# Designing a minibinder against a Vairimorpha thioredoxin-like protein

The starting design was an 87-residue helical minibinder with no dependable placement on its target, a thioredoxin-like fold domain-containing protein from Vairimorpha. All structures and outcomes here were computed, so they describe predicted interface quality without experimental support.

Target sequence: MFTRKSDCTTFDKVKSYVEKLNEDVLLIFGSTKCPPCRELSRFLDNYNTEKEFVIIDLKKPDFKDMDICREKYGLTAFPTYIVVDKDMNKKIMEIGYKGEEYFEKFINTHFK

Starting design: DEIIDELIDILIRITSILNYNLIKADDLQEELEDKDGPISQALKIYARILIILISILKQMIIFLYKIKRKIEKNSSSSSRDHKRRHQ

A model of the two together, with the target as the first chain:
């Protein structure tokens, strides 16, 4: 079972949460105005897996620190997936929702 | 076909970049106080161009998926007939 957290409004809250988990986390950057972001969200609402990992949804307008993350990670697209370690360092970055099969392969590659 | 999958991937990546920039343009328009200034008008034109480009890319992606499905359908049908006619 994976955890999906959508209530972080600032980067400091994201950083604090990830530090407490002390594991790699998937950040998904997007916007409520972005159709592929909504398609991804609908997939995740119904997604079931035995893998245990954490997704943090960081969507405009609720997430207020997109500019900080743009500077830190080099964001240029929505949706963007970033795997970060416990210190918030970027391990990998992927651009675009490429369907359910691709997403499952991505998760299997980067999470146990 | 592997080439079709790569084309779809490239188009999806470009669409994602355009969506990011469209959303930024919309946010900048809401922050502007001057509703009739040249910056506001330029952002509106830029946003219209992005919407048109995104629409074109969506149609291209849909078309490529249709081609991919036709190729897969033909291969599956041919393979199935071979198994039944051994005599």
């Amino acid at each position: 079972m994976f955890t999906r957290k959508s209530d972080c409004t600032t980067f400091d809250k994201v950083k604090s949460y990830v530090e407490k988990l002390n594991e790699d986390v998937l950040l998904i950057f997007g916007s409520t105005k972005c159709p592929p972001c909504r398609e991804l969200s609908r997939f995740l609402d119904n997604y079931n897996t035995e893998k245990e990992f954490v997704i943090i949804d960081l969507k405009k307008p609720d997430f207020k620190d997109m500019d900080i993350c743009r500077e830190k990670y080099g964001l240029t697209a929505f949706p963007t997936y970033i795997v970060v370690d416990k210190d918030m360092n970027k391990k990998i970055m992927e651009i675009g929702y490429k369907g359910e099969e691709y997403f499952e392969k991505f998760i299997n590659t980067h999470f146990k | 076909d592997e080439i079709i999958d790569e084309l779809i991937d490239i188009l999806i990546r470009i669409t994602s970049i355009l969506n990011y920039n469209l959303i930024k343009a919309d946010d900048l328009q809401e922050e502007l106080e001057d509703k009739d200034g040249p910056i506001s008008q330029a952002l509106k034109i830029y946003a219209r161009i992005l919407i048109i480009l995104i629409s074109i890319l969506k149609q291209m992606i849909i078309f490529l998926y249709k081609i991919k499905r036709k190729i897969e359908k033909n291969s599956s049908s041919s393979s199935r007939d071979h198994k039944r006619r051994h005599q």

Each mutant was made from, and compared with, the working design, meaning the best one up to that point.

Mutant 1. Three replacements fell in the binder's first helix: Arg13 to Lys, Thr15 to Tyr and Tyr20 to Phe. The old residues had no assignable contacts. The mutant came out far ahead in the prediction and became the working design. Phe20 nestled against target Arg70, Leu75, Thr76, Ala77 and Phe78, Tyr15 lay on target Pro36, and Lys13 met target Ile95, near the like-charged Lys98. Losing a hydroxyl may have made ring 20 easier to bury, and aromatic rings suit proline, but no replacement was tested alone.

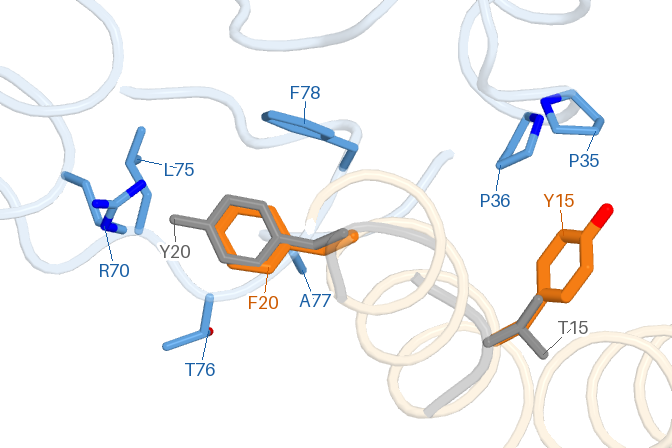
Tyr20 to Phe and Thr15 to Tyr, with old side chains gray, new ones orange, and target residues, including Pro36, Arg70 and Phe78, blue. The close-ups each come from a single predicted structure, whose polar contacts are dashed; a bond that most other predictions lack is treated as absent in the text.

Mutant 2. Binder Ile17, which only grazed target Thr76 and Ala77, was changed to Leu. By the model, this mutant was less likely to bind, and Ile17 stayed. Leucine brushed the same residues just as lightly, so the contacts did not explain the decline.

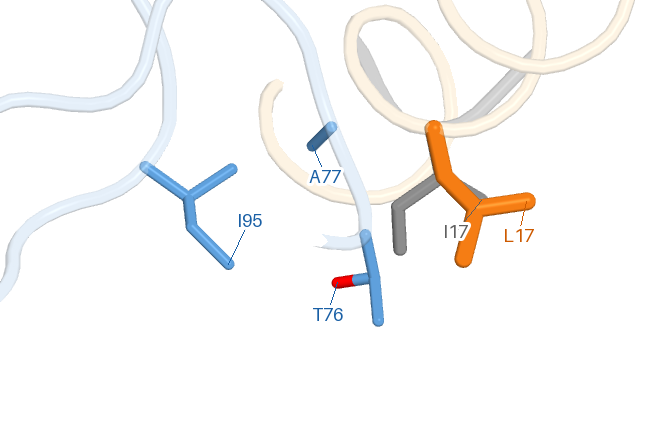
Ile17 to Leu, beside target Thr76, Ala77 and Ile95.

Mutant 3. The replacement Ile12 to Val shortened a first-helix side chain resting on target Gly96 and Lys98. The prediction put it ahead, and it was kept. Valine held both contacts, binder Tyr65 gained a hydrogen bond to the backbone of target Lys98, and binder Lys13 no longer sat near that lysine's charge. The smaller branched group perhaps let the helices settle more comfortably against this loop.

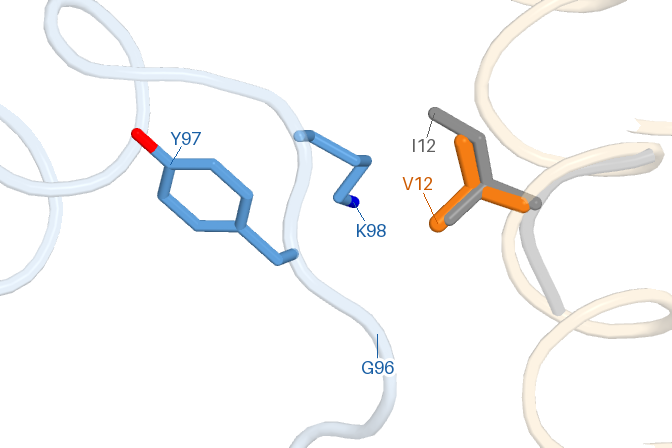
Ile12 to Val, with target Gly96, Tyr97 and Lys98.

Mutant 4. Asp1 to Asn, at the binder's tip, came with Ile45 to Ala and Tyr65 to Phe in the second helix. Only Tyr65 had a steady target contact, its bond to the Lys98 backbone. The mutant came out ahead in the prediction, and all three were carried forward. Phe65 leaned on target Lys98 and Tyr102, while Asn1 and Ala45 stayed off the interface. Binder Asp5 and Lys68 gained hydrogen bonds to target Tyr102, and binder Ile8 reached target Lys98, although binder Lys58 lost its salt bridge to target Glu39. A closer fit around Tyr102 plausibly outweighed that loss.

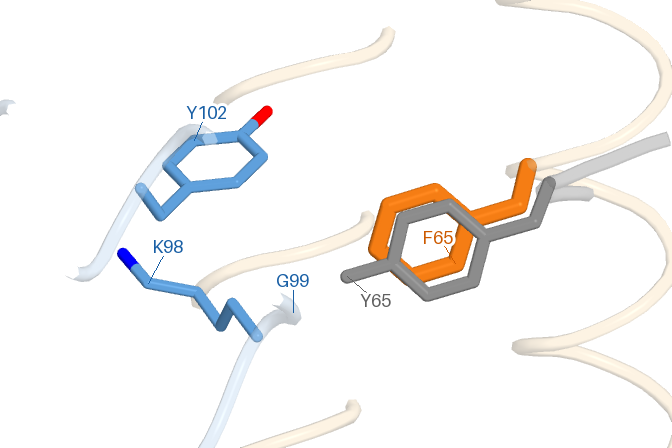
Tyr65 to Phe, near target Lys98, Gly99 and Tyr102.

Mutant 5. Binder Phe20, seated against target Arg70 and the loop from Leu75 to Phe78, became Leu. This fell behind in the prediction and was dropped. Leucine retained target Thr76, Ala77 and Phe78 but missed Arg70 and Leu75, and binder Glu30 lost its salt bridge to target Lys33. The site apparently favored the ring's greater reach.

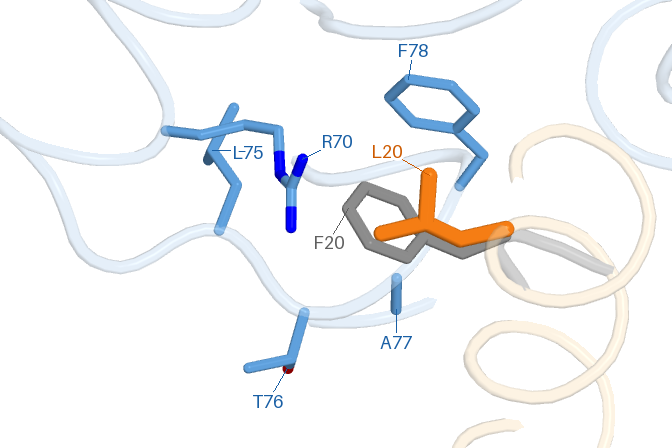
Phe20 to Leu, with target Arg70 and Leu75 through Phe78.

Mutant 6. Lys24 to Met and Gln29 to Glu altered two first-helix residues that had no lasting target contact. The model rated the mutant more likely to bind, and both joined the working design. Met24 now touched target Phe78, whereas Glu29 found no partner. Methionine's flexible, nonpolar chain suits an aromatic neighbor, though an effect of the altered charge could not be excluded.

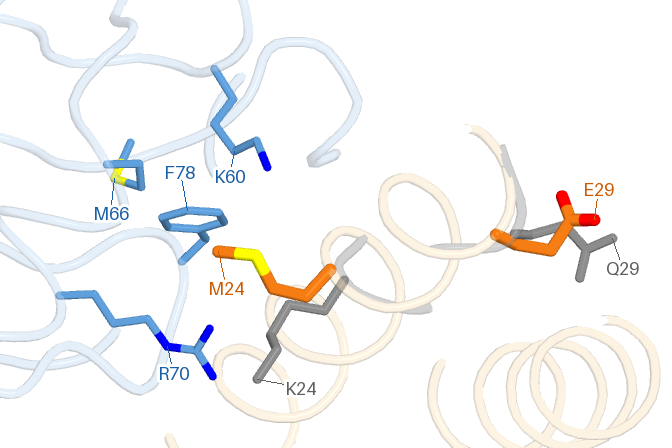
Lys24 to Met and Gln29 to Glu, with target Lys60, Met66, Arg70 and Phe78.

Mutant 7. This mutant combined Ile23 to Leu, Met24 to Leu and Glu30 to Lys in the first helix. Ile23 had lain against target Ser31, Lys33, Cys34 and Phe78, Met24 had touched Phe78, and Glu30 had paired with Lys33. It came out behind in the prediction and was set aside. Leu23 missed Ser31, Leu24 made no steady contact, and Lys30 brought a positive charge near Lys33, which also lost its salt bridge to binder Asp27. Poorer packing and repulsion may both have contributed.

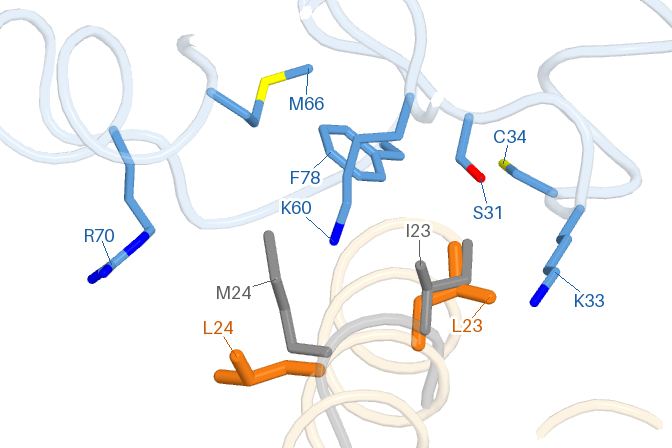
Ile23 to Leu and Met24 to Leu, with target residues including Ser31, Lys33, Cys34 and Phe78.

Mutant 8. Binder Val12, in contact with target Gly96 and Lys98, was changed to Gly. The mutant was far less likely to bind, by the model, so valine remained. Glycine lost those contacts, although binder Ser16 gained a hydrogen bond to the target Phe78 backbone and binder Ile17 met target Ile95. Removing the side chain probably left a gap, and glycine also tends to destabilize helices.

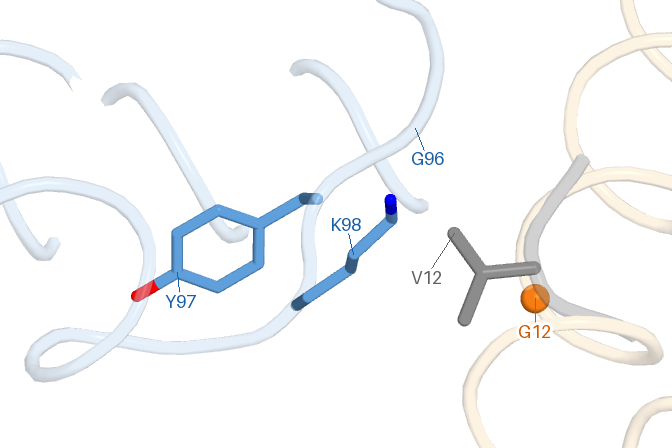
Val12 to Gly, beside target Gly96, Tyr97 and Lys98.

Mutant 9. Ile17 to Lys put a charge where the binder skimmed target Thr76 and Ala77. The two designs came out about level in the prediction, and Ile17 was retained. Lysine rested on Ala77, perhaps using its hydrocarbon stem while its charge stayed in water.

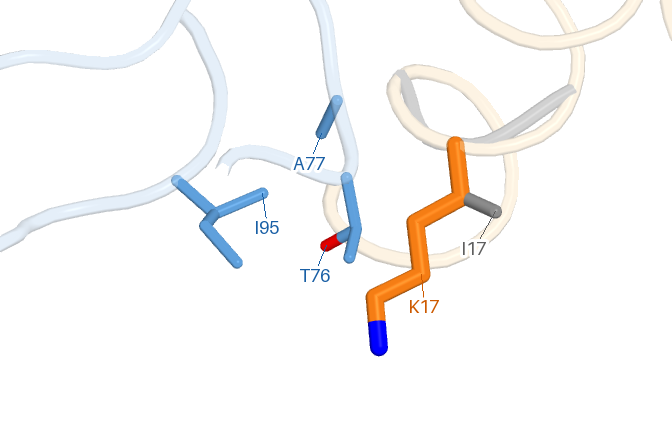
Ile17 to Lys, near target Thr76, Ala77 and Ile95.

Mutant 10. The binder received Tyr15 to Phe, Phe20 to Leu and Glu30 to Val. On the target, the old residues had engaged Pro36, the patch around Leu75, and Lys33, respectively. The prediction placed this mutant far behind, and it was discarded. It could no longer be positioned reliably. Leu20 had already been unfavorable alone, and removing a hydroxyl and a salt bridge may have compounded the loss.

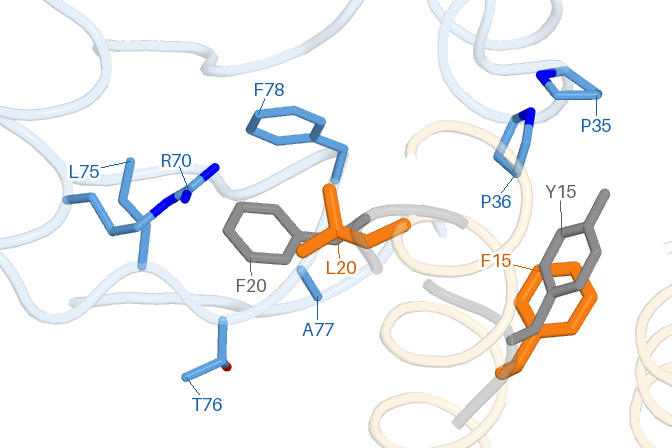
Phe20 to Leu and Tyr15 to Phe, with target residues including Pro36, Arg70 and Phe78.

Mutant 11. In the binder's second helix, Lys68, hydrogen-bonded to target Tyr102, became Tyr. Binding was far less likely by the model, and lysine stayed. Tyr68 had no steady partner. Binder Ile8 and Glu30 lost their holds on target Lys98 and Lys33, respectively, and binder Lys13 approached the like-charged Lys98. New packing appeared at target Ile95 and Lys60, suggesting that the whole binder had shifted.

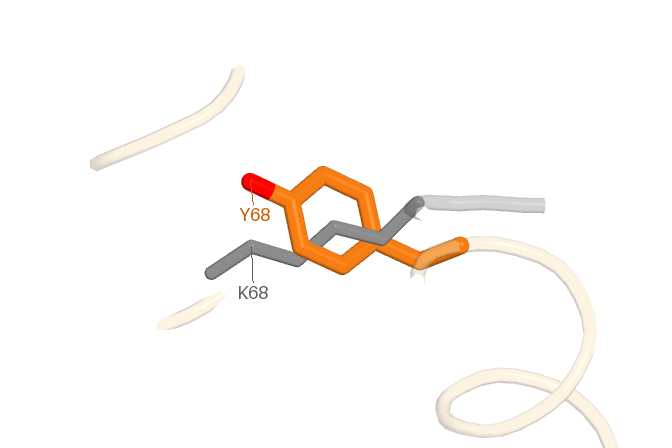
Lys68 to Tyr, with the old binder laid onto the new pose and no target residue close enough to draw.

Mutant 12. Ser16 to Asn, Ile23 to His and Glu30 to Thr were made together in the first helix. Ser16 had shared a backbone-to-backbone hydrogen bond with target Phe78, Ile23 had covered the patch around target Cys34, and Glu30 had paired with target Lys33. The mutant finished far behind in the prediction and was not kept. No trustworthy placement emerged. Crowding at 16, polarity at 23 and lost charge at 30 were all possible causes.

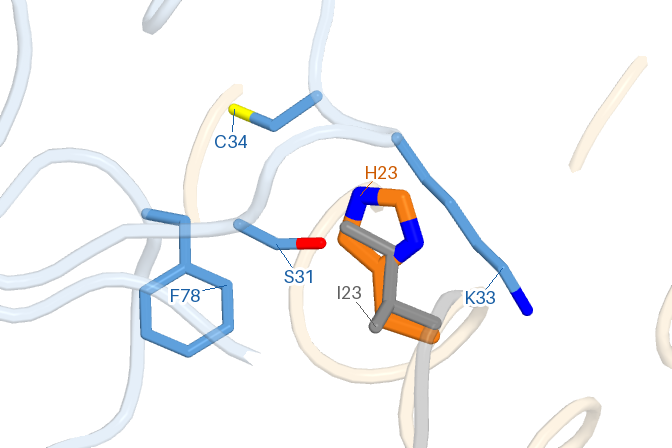
Ile23 to His, laid onto the earlier design's pose, with target Ser31, Lys33, Cys34 and Phe78.

Mutant 13. Ser75 to Thr changed a second-helix residue with no persistent target contact. The prediction was essentially unchanged, and the working design stood. Threonine likewise made no contact, which probably explained the indifference.

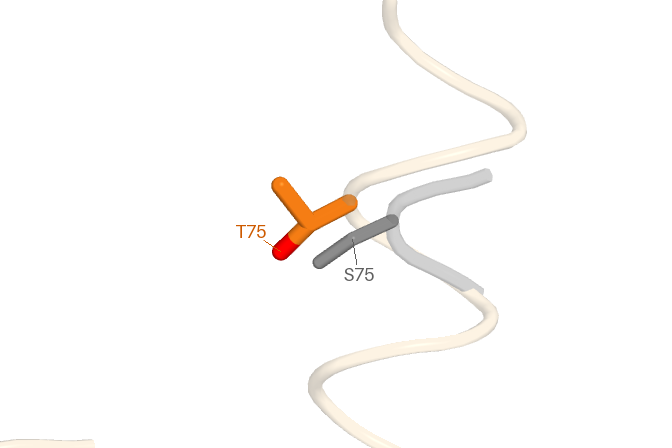
Ser75 to Thr, with no target residue near enough to draw.

Mutant 14. Asn19 to Gln was paired with Ala42 to Lys. Binder Asn19 had touched target Pro36, while Ala42, in the second helix, lay off the interface. By the model, the mutant was about as likely to bind, and neither replacement was adopted. Gln19 still met Pro36 and Lys42 found no partner, suggesting that either amide could serve at 19.

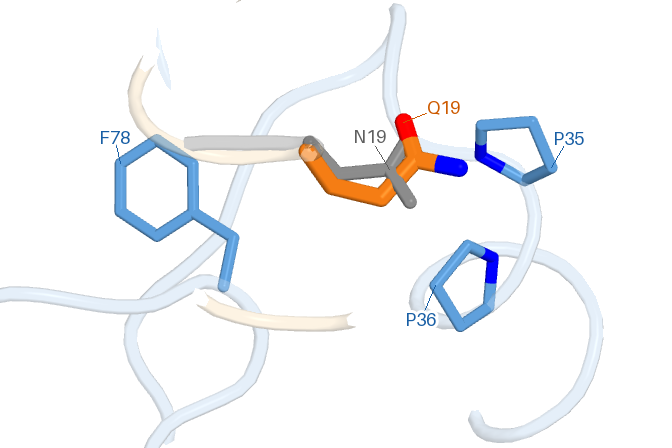
Asn19 to Gln, beside target Pro35, Pro36 and Phe78.

Mutant 15. The binder's replacements were Val12 to Arg, Asn19 to Phe and Arg69 to His. Val12 had rested on target Gly96 and Lys98, Asn19 on target Pro36, and second-helix Arg69 had formed a salt bridge with target Glu101. The mutant came out far behind in the prediction and was dropped. Arg12 paired with target Glu39 and kept Lys98 but not Gly96, Phe19 covered target Pro35 and Pro36, and His69 lost contact. Binder Asp9 also lost its salt bridge to Lys98, and Ile8 its packing there. The new contacts apparently could not repay the disruption around Lys98 and Glu101.

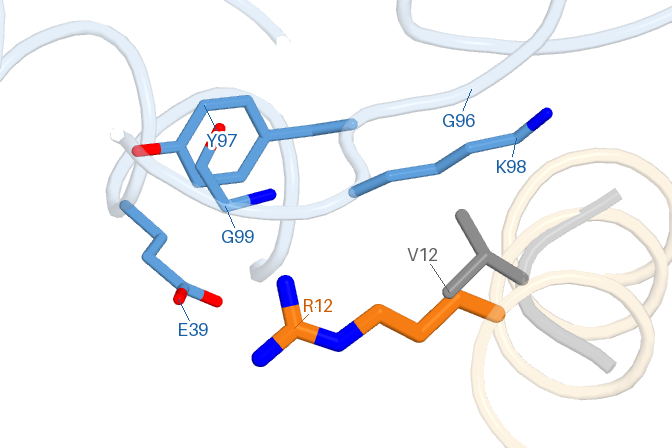
Val12 to Arg, with target Glu39 and Gly96 through Gly99.

Mutant 16. Asn19 to Gln, at the contact with target Pro36, was combined with Leu53 to Ile, at a second-helix position off the interface. The prediction showed a near tie, leaving the working design in place. Gln19 again lay against Pro36 and Ile53 engaged nothing on the target, consistent with two tolerated, conservative replacements.

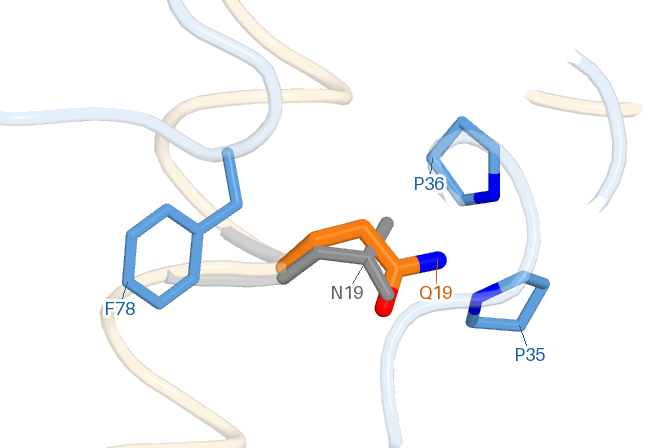
Asn19 to Gln, with target Pro35, Pro36 and Phe78.

Mutant 17. The first helix received Asp5 to Glu, Ile8 to Val and Asp27 to Val. Asp5 had hydrogen-bonded to target Tyr102, Ile8 had pressed on target Lys98, and Asp27 had formed salt bridges with target Lys33 and Lys60. The model judged this mutant far less likely to bind, and it was discarded. It had no credible docked position. Removing the acid between two lysines was a plausible cause, but could not be separated from the other replacements.

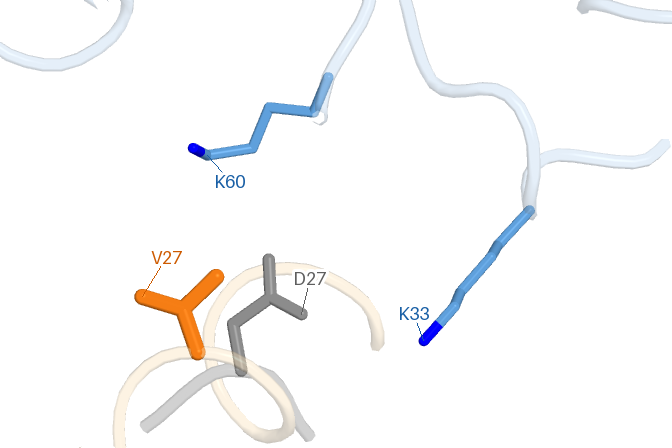
Asp27 to Val, near target Lys33 and Lys60.

The best design overall was mutant 6, far ahead of the start in the prediction and with a confidently modelled interface. It carried Asp1 to Asn, Ile12 to Val, Arg13 to Lys, Thr15 to Tyr, Tyr20 to Phe, Lys24 to Met, Gln29 to Glu, Ile45 to Ala and Tyr65 to Phe.

Final design: NEIIDELIDILVKIYSILNFNLIMADDLEEELEDKDGPISQALKAYARILIILISILKQMIIFLFKIKRKIEKNSSSSSRDHKRRHQ

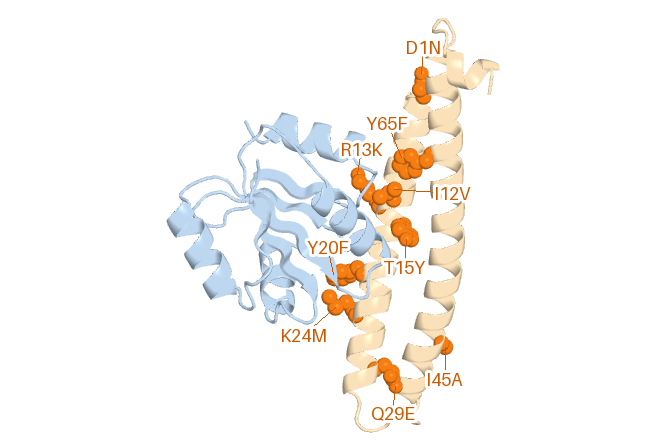
The final complex, with the target pale blue, the binder pale orange, and side chains that differ from the start as orange spheres.

The predictions favored a first helix with a largely nonpolar face: Phe20 spanning target Arg70 and the Leu75 to Phe78 loop, Ile23 and Met24 against target Phe78, Tyr15 on target Pro36, and compact Val12 on target Gly96 and Lys98. Binder Ser16 lay close enough to bond backbone to backbone with Phe78. At one end, the favored design faced target Lys33 with acids at 27 and 30. At the other, binder Ile8, Asp9 and Phe65 met target Lys98, Asp5 and Lys68 bonded to target Tyr102, and Arg69 paired with target Glu101.

Single replacements argued against Gly12, Leu17, Leu20 and Tyr68 in the binder. Less certainly, because they were changed only in groups, the predictions also disfavored giving up Ile23, Arg69 or the acids facing target Lys33.